# Reading a nanobody interface on HypA

The nanobody studied here covers a patch of the bacterial hydrogenase maturation factor HypA where an N-terminal helix lies beside a β-strand. The helix offers a mix of hydrophobic and polar side chains, and the strand offers backbone groups for hydrogen bonding.

Target sequence: MHEMGIAMQIAEIAAAAIPADMAGKRVERVRLRVGRLSAVVSASLRFCFDVVARDTPLANAVLDIEEIPVTAVCDDCGHQWTADQPHFICPRCNGGAVRILSGRELEVTAIEIEE

Starting nanobody: DVQLVESGGGLVQPGGSLRLSCAASGFTSSINAMGWFRQAPGKEREFIGGITLKYGLFYYAVSVKGRFTISRDNSKNTLYLQMNSLRPEDTAVYYCAATTGKYFNRRSEADYWGQGTLVTVSS

Computed backbone of the complex, before any changes:
Amino acid sequence: MHEMGIAMQIAEIAAAAIPADMAGKRVERVRLRVGRLSAVVSASLRFCFDVVARDTPLANAVLDIEEIPVTAVCDDCGHQWTADQPHFICPRCNGGAVRILSGRELEVTAIEIEE
Amino acid sequence: DVQLVESGGGLVQPGGSLRLSCAASGFTSSINAMGWFRQAPGKEREFIGGITLKYGLFYYAVSVKGRFTISRDNSKNTLYLQMNSLRPEDTAVYYCAATTGKYFNRRSEADYWGQGTLVTVSS
Repeated sequence: MHEMGIAMQIAEIAAAAIPADMAGKRVERVRLRVGRLSAVVSASLRFCFDVVARDTPLANAVLDIEEIPVTAVCDDCGHQWTADQPHFICPRCNGGAVRILSGRELEVTAIEIEE
Repeated sequence: DVQLVESGGGLVQPGGSLRLSCAASGFTSSINAMGWFRQAPGKEREFIGGITLKYGLFYYAVSVKGRFTISRDNSKNTLYLQMNSLRPEDTAVYYCAATTGKYFNRRSEADYWGQGTLVTVSS
């Protein structure tokens, strides 16, 4: 996974989202949702973002990351749970028919611009 | 050389849901981002959200935050728009778009467009 490349795209998308009538204003915060199965290390992503944001309207912006837990459902018995471990076995019926409901997110959800 | 075809539009009651599909065909290997726009009567075409294809980074317009979800089927070159909690102000023609550039959140940055599919939210 390339946290530097992802950070560059985040910064470019966030800068492009600044309305034309707010040109010259700084971005204070960029909000992300990052799933625990995304293979993105949040601390590394924050570091890379700070590097790529220098000398842009995003300089010193807070990268606000919501880490999304892995949730799963058993297709055999219908039980849903938050999974802690990389091997997924239904805690109710011990079956292996497990489907992932969340945990793979990688999303820019908002930017916040100074006023 | 790239064709985009939307489907799934129709009439739905307020609070309802719809799932739109966008099938991409042709020389799709040159596409770096895909996404959705909409155009209500008498308004400019507005960005809804998109995905950058290299890293799978999703991004959304503020106006649809939390109600709309974009997803794709990698094996079918298909982009989806799941619309929940629909309101009358969501009535519009919905367009799939793609770019050979880096990404887009403005109409002028998209290189390819579908013909649109109409969504009407009314009781």

Numbering runs sequentially along each chain and follows no antibody scheme. Every structure and binding outcome here is computed, and none is measured. Each trial mutates the best design so far, called the reference.

## Trial 1: K102P/Y103T

By the model's reckoning, K102P/Y103T binds more strongly than the starting design. In CDR3, P102 replaces a salt bridge to target E12 with packing. T103 keeps target I13 but gives up tyrosine's contacts with E12 and A16, including a hydrogen bond to E12's backbone. Binder N105 now packs against target A16, so the loop may sit better. The pair enters the reference, though neither mutation can be credited alone.

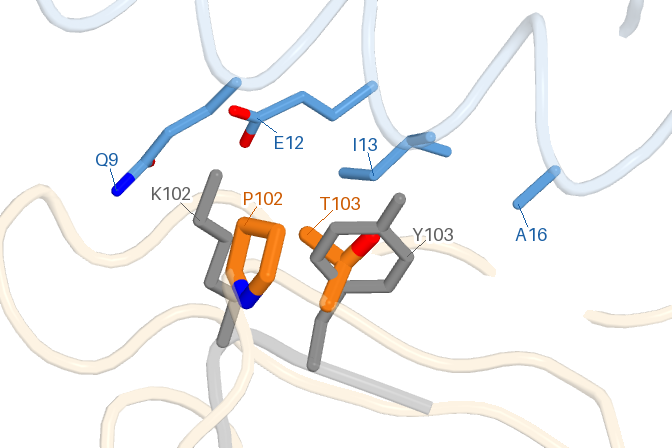
K102P/Y103T, with old side chains gray, new ones orange, and target Q9, E12, I13 and A16 blue. Dashes in these pictures mark polar contacts in a single prediction; the text follows the consensus of the predictions, so the two can differ.

## Trial 2: Y55H/N105I

Applied to the reference, Y55H/N105I is predicted to disfavor binding. In CDR2, the smaller H55 no longer reaches target H2. I105 trades a hydrogen bond to target A16's backbone for contacts with I13 and A17, and binder R106 meets A16. The added packing apparently fails to cover the losses.

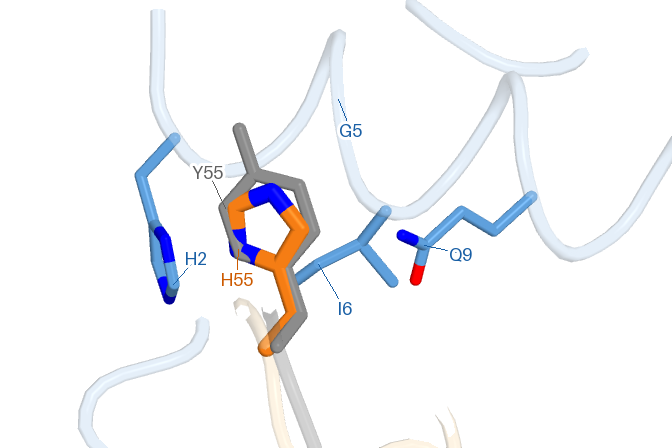
Y55H beside target H2, G5, I6 and Q9.

## Trial 3: Y55I/N105F

For Y55I/N105F, the computed verdict is unfavorable. Position 55 again loses target H2, while F105 spreads over target I13, A16 and A17 without asparagine's hydrogen bond. Binder P102 also leaves target E12.

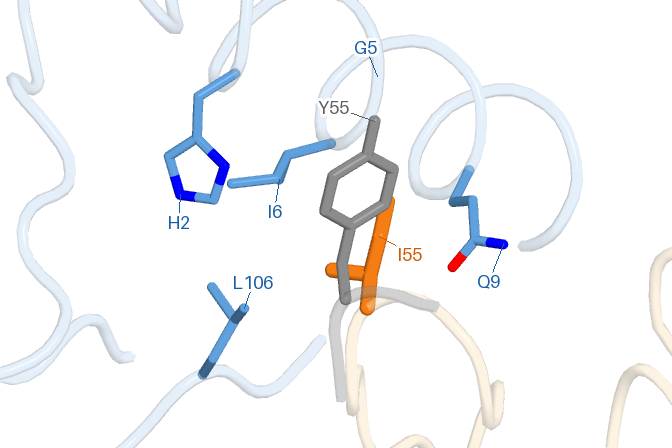
Y55I among target H2, G5, I6, Q9 and L106.

## Trial 4: T52N/F58G

With T52N/F58G, binding is expected to be far poorer. In CDR2, N52 touches target Q9 but loses threonine's hydrogen bond. G58 keeps the backbone hydrogen bonds to target L106 and V108, while packing against E107 passes to binder Y60. Either mutation could be responsible.

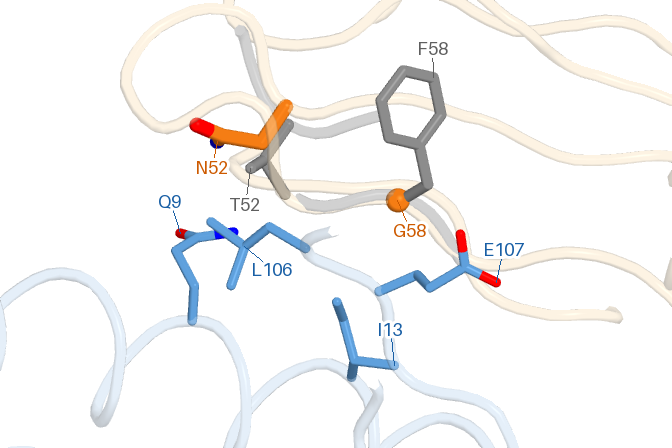
T52N/F58G with target Q9, I13, L106 and E107.

## Trial 5: L57W

The predicted consequence of L57W is greatly weakened binding. Binder L57, in CDR2, sits between the target's helix (Q9, I10, I13) and strand (L106, E107, V108). The variant cannot be placed reliably, so its contacts are unknown, but tryptophan is plausibly too large for this groove.

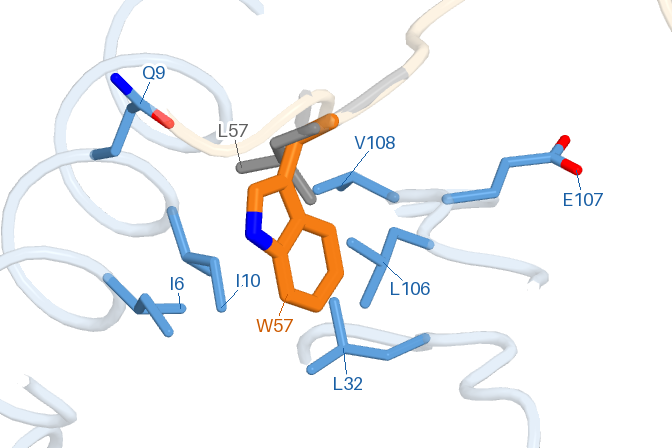
L57W with target residues including Q9, I10, L106 and V108.

## Trial 6: Y55I

By the model's reckoning, Y55I alone makes a much weaker binder. I55 keeps target G5, I6 and Q9 but misses H2, and binder N105 stops packing against target A16. Tyrosine's reach seems to matter. The milder loss in trial 3 suggests that N105F partly compensates in that setting.

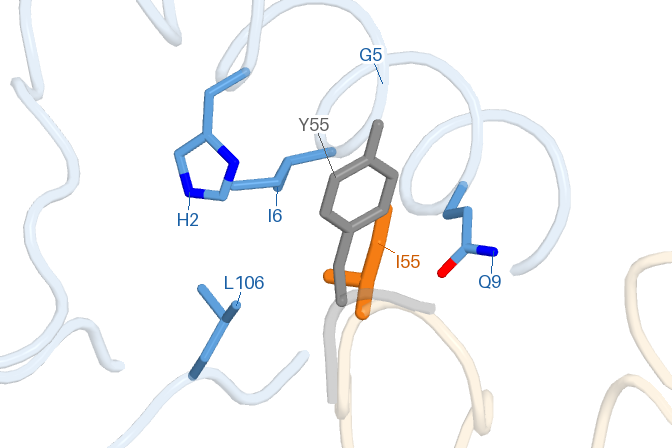
Y55I near target H2, G5, I6, Q9 and L106.

## Trial 7: L57I

Applied to the reference, L57I is roughly neutral for predicted binding. I57 keeps target Q9, I13 and L106, gains I6, and loses I10, E107 and V108, while binder Y60 picks up target E107. The groove apparently accepts another branched hydrophobic residue of the same size. The reference retains leucine.

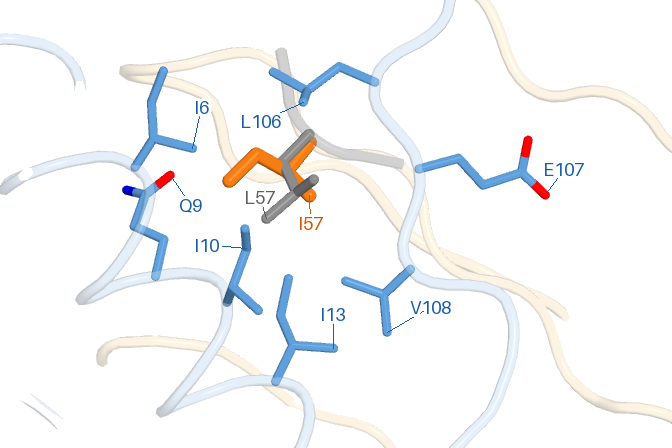
L57I among target I6, Q9, I10, I13 and L106 to V108.

## Trial 8: R107A

For R107A, the computed verdict is favorable. Neither arginine nor alanine at this CDR3 position makes a lasting contact with the target, so contacts do not explain the gain. R107A joins the reference.

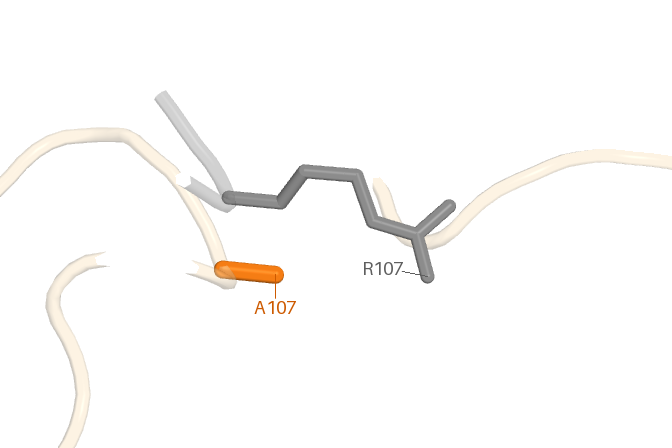
Binder mutation R107A, with no target residue close enough to draw.

## Trial 9: T103I

If T103I is made, binding is expected to improve. I103 keeps target I13 and adds packing against E12. Isoleucine preserves threonine's β-branching with more nonpolar surface, which probably suits I13 and the aliphatic stem of E12. The mutation is carried forward.

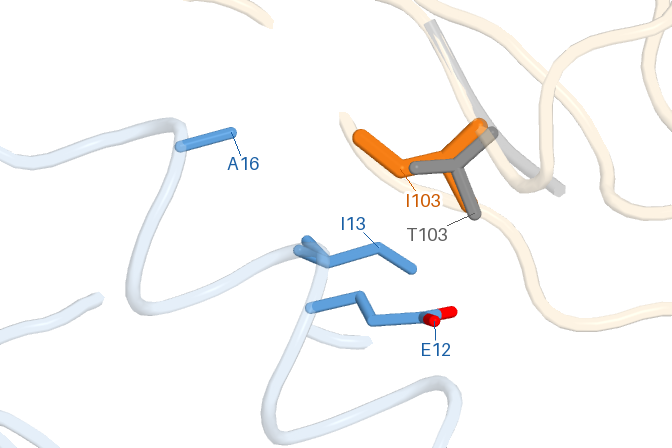
T103I beside target E12, I13 and A16.

## Trial 10: T52N

The modelled consequence of T52N alone is sharply weakened binding. Here N52 hydrogen-bonds to target Q9 but no longer packs against it, and binder P102 loses target E12. Together with trial 4, this suggests that threonine supplies bonding and packing at once, whereas asparagine manages one or the other.

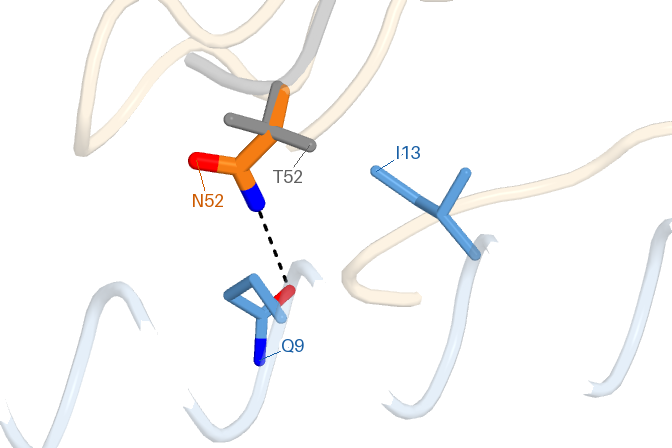
T52N with target Q9 and I13.

## Trial 11: Y55V/L57M

The model rates Y55V/L57M a far weaker binder than the reference. V55 loses target H2 and G5, M57 loses target Q9 and E107, and binder I103 comes away from target I13. Shortening position 55 fits the earlier losses, but methionine's share cannot be separated.

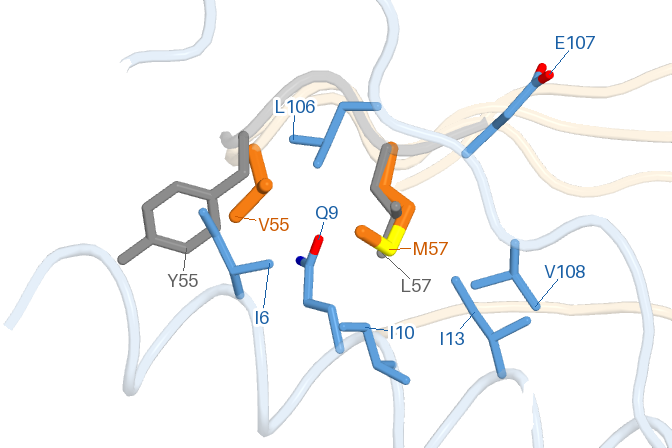
Y55V/L57M among target I6, Q9, I10, I13 and L106 to V108.

## Trial 12: F58W/Y59L

Applied to the reference, F58W/Y59L strongly disfavors predicted binding. W58 keeps phenylalanine's contacts, but L59, also in CDR2, loses target I13 and only grazes V108. Binder L57 and N105 lose their packing against target E107 and A16, respectively. Removing the tyrosine may be the costlier change, though neither mutation is tested alone.

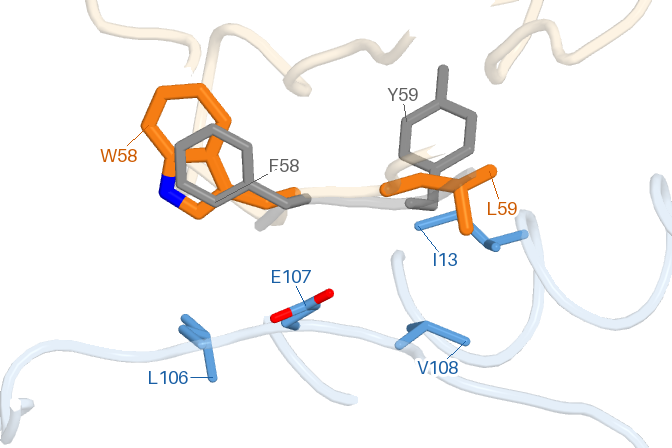
F58W/Y59L beside target I13, L106, E107 and V108.

## Trial 13: L57F/N105S

For L57F/N105S, the computed verdict is strongly unfavorable. F57 exchanges target Q9 for I6, and binder F58 loses target E107. S105 merely brushes target A16 and lacks the hydrogen bond to its backbone. Crowding in the groove and a looser CDR3 could both contribute.

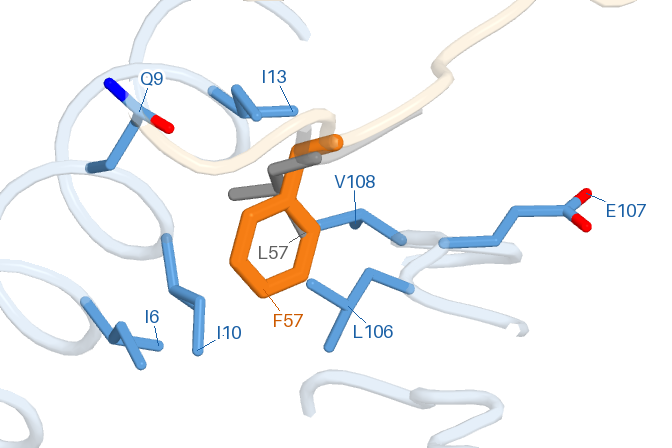
L57F with target I6, Q9, I10, I13 and L106 to V108.

## Trial 14: F58I

With F58I, binding is expected to be comparable. I58 preserves the backbone hydrogen bonds to target L106 and V108 and the packing against E107, so the aromatic ring appears dispensable. The reference keeps F58.

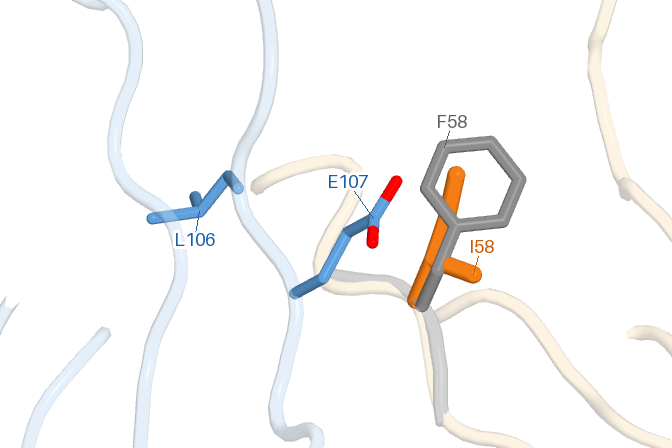
F58I beside target L106 and E107.

## Trial 15: L57H

The predicted consequence of L57H is much weaker binding. The nanobody adopts a different pose, in which H57 packs against and hydrogen-bonds to target E112, with none of leucine's contacts. A polar ring is probably a poor match for the largely hydrophobic groove.

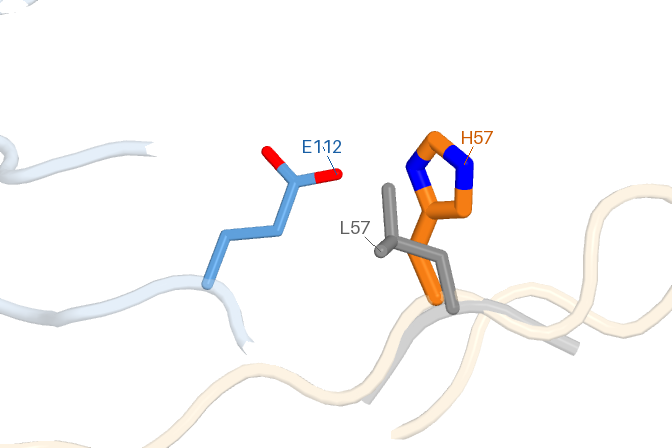
L57H near target E112, with the old binder laid onto the new pose.

## Trial 16: F58P/I103G

By the model's reckoning, F58P/I103G binds far more weakly. No reliable pose emerges, so the explanation rests on chemistry. Proline lacks the backbone NH that binder F58 can donate to the target strand, and glycine removes the side chain that meets target E12 and I13.

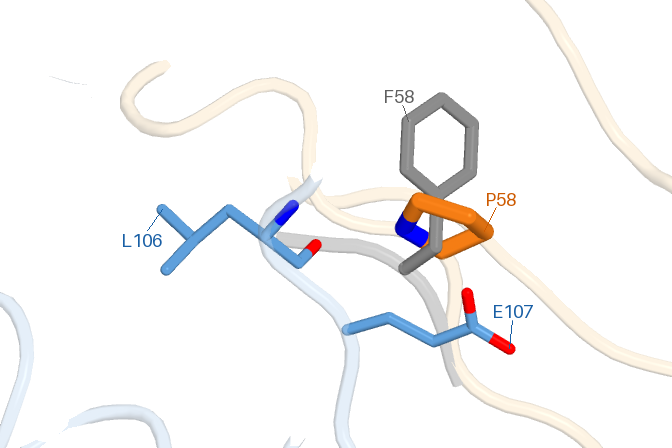
F58P near target L106 and E107, with the variant laid onto the earlier design's pose.

## Trial 17: F58S

Applied to the reference, F58S is predicted to be about neutral. S58 loses packing against target E107 but keeps the backbone pairing with L106 and V108 and adds a hydrogen bond to L106's backbone. This position seems to work mainly through its main chain. The reference is unchanged.

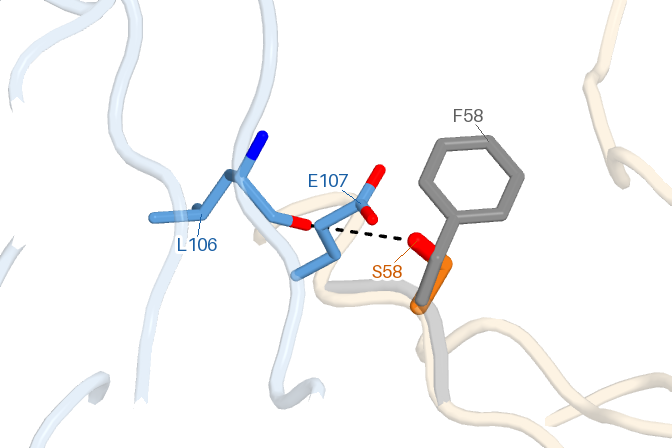
F58S beside target L106 and E107.

## The best design

The best design is the reference from trial 9. It carries K102P/Y103I/R107A relative to the start and is predicted to bind far better.

Final sequence: DVQLVESGGGLVQPGGSLRLSCAASGFTSSINAMGWFRQAPGKEREFIGGITLKYGLFYYAVSVKGRFTISRDNSKNTLYLQMNSLRPEDTAVYYCAATTGPIFNRASEADYWGQGTLVTVSS

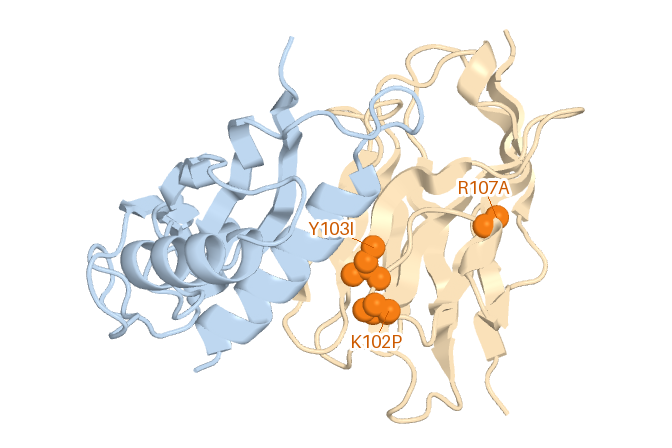
The final complex, with the target pale blue, the binder pale orange, and side chains that differ from the start as orange spheres.

## What HypA wants from a binder

The predictions favor a CDR2 that spans helix and strand. Binder T52 both bonds to and packs against target Q9, the long aromatic Y55 reaches target H2, and leucine or isoleucine at 57 fills the groove. Binder position 58 needs a backbone able to pair with target L106 and V108, and accepts phenylalanine, isoleucine or serine. Binder Y59 against target I13 looks worth keeping, on less direct evidence.

In CDR3, the favored combination places P102 and a hydrophobic I103 against the target helix at E12 and I13, with binder N105 bonding to the backbone of target A16. Alanine is preferred to arginine at binder position 107, for reasons the contacts leave open.

The predictions argue against asparagine at binder position 52, shorter side chains at 55, and bulky or polar rings at 57. Proline at 58 and glycine at 103 are also suspect, although they are tested only together.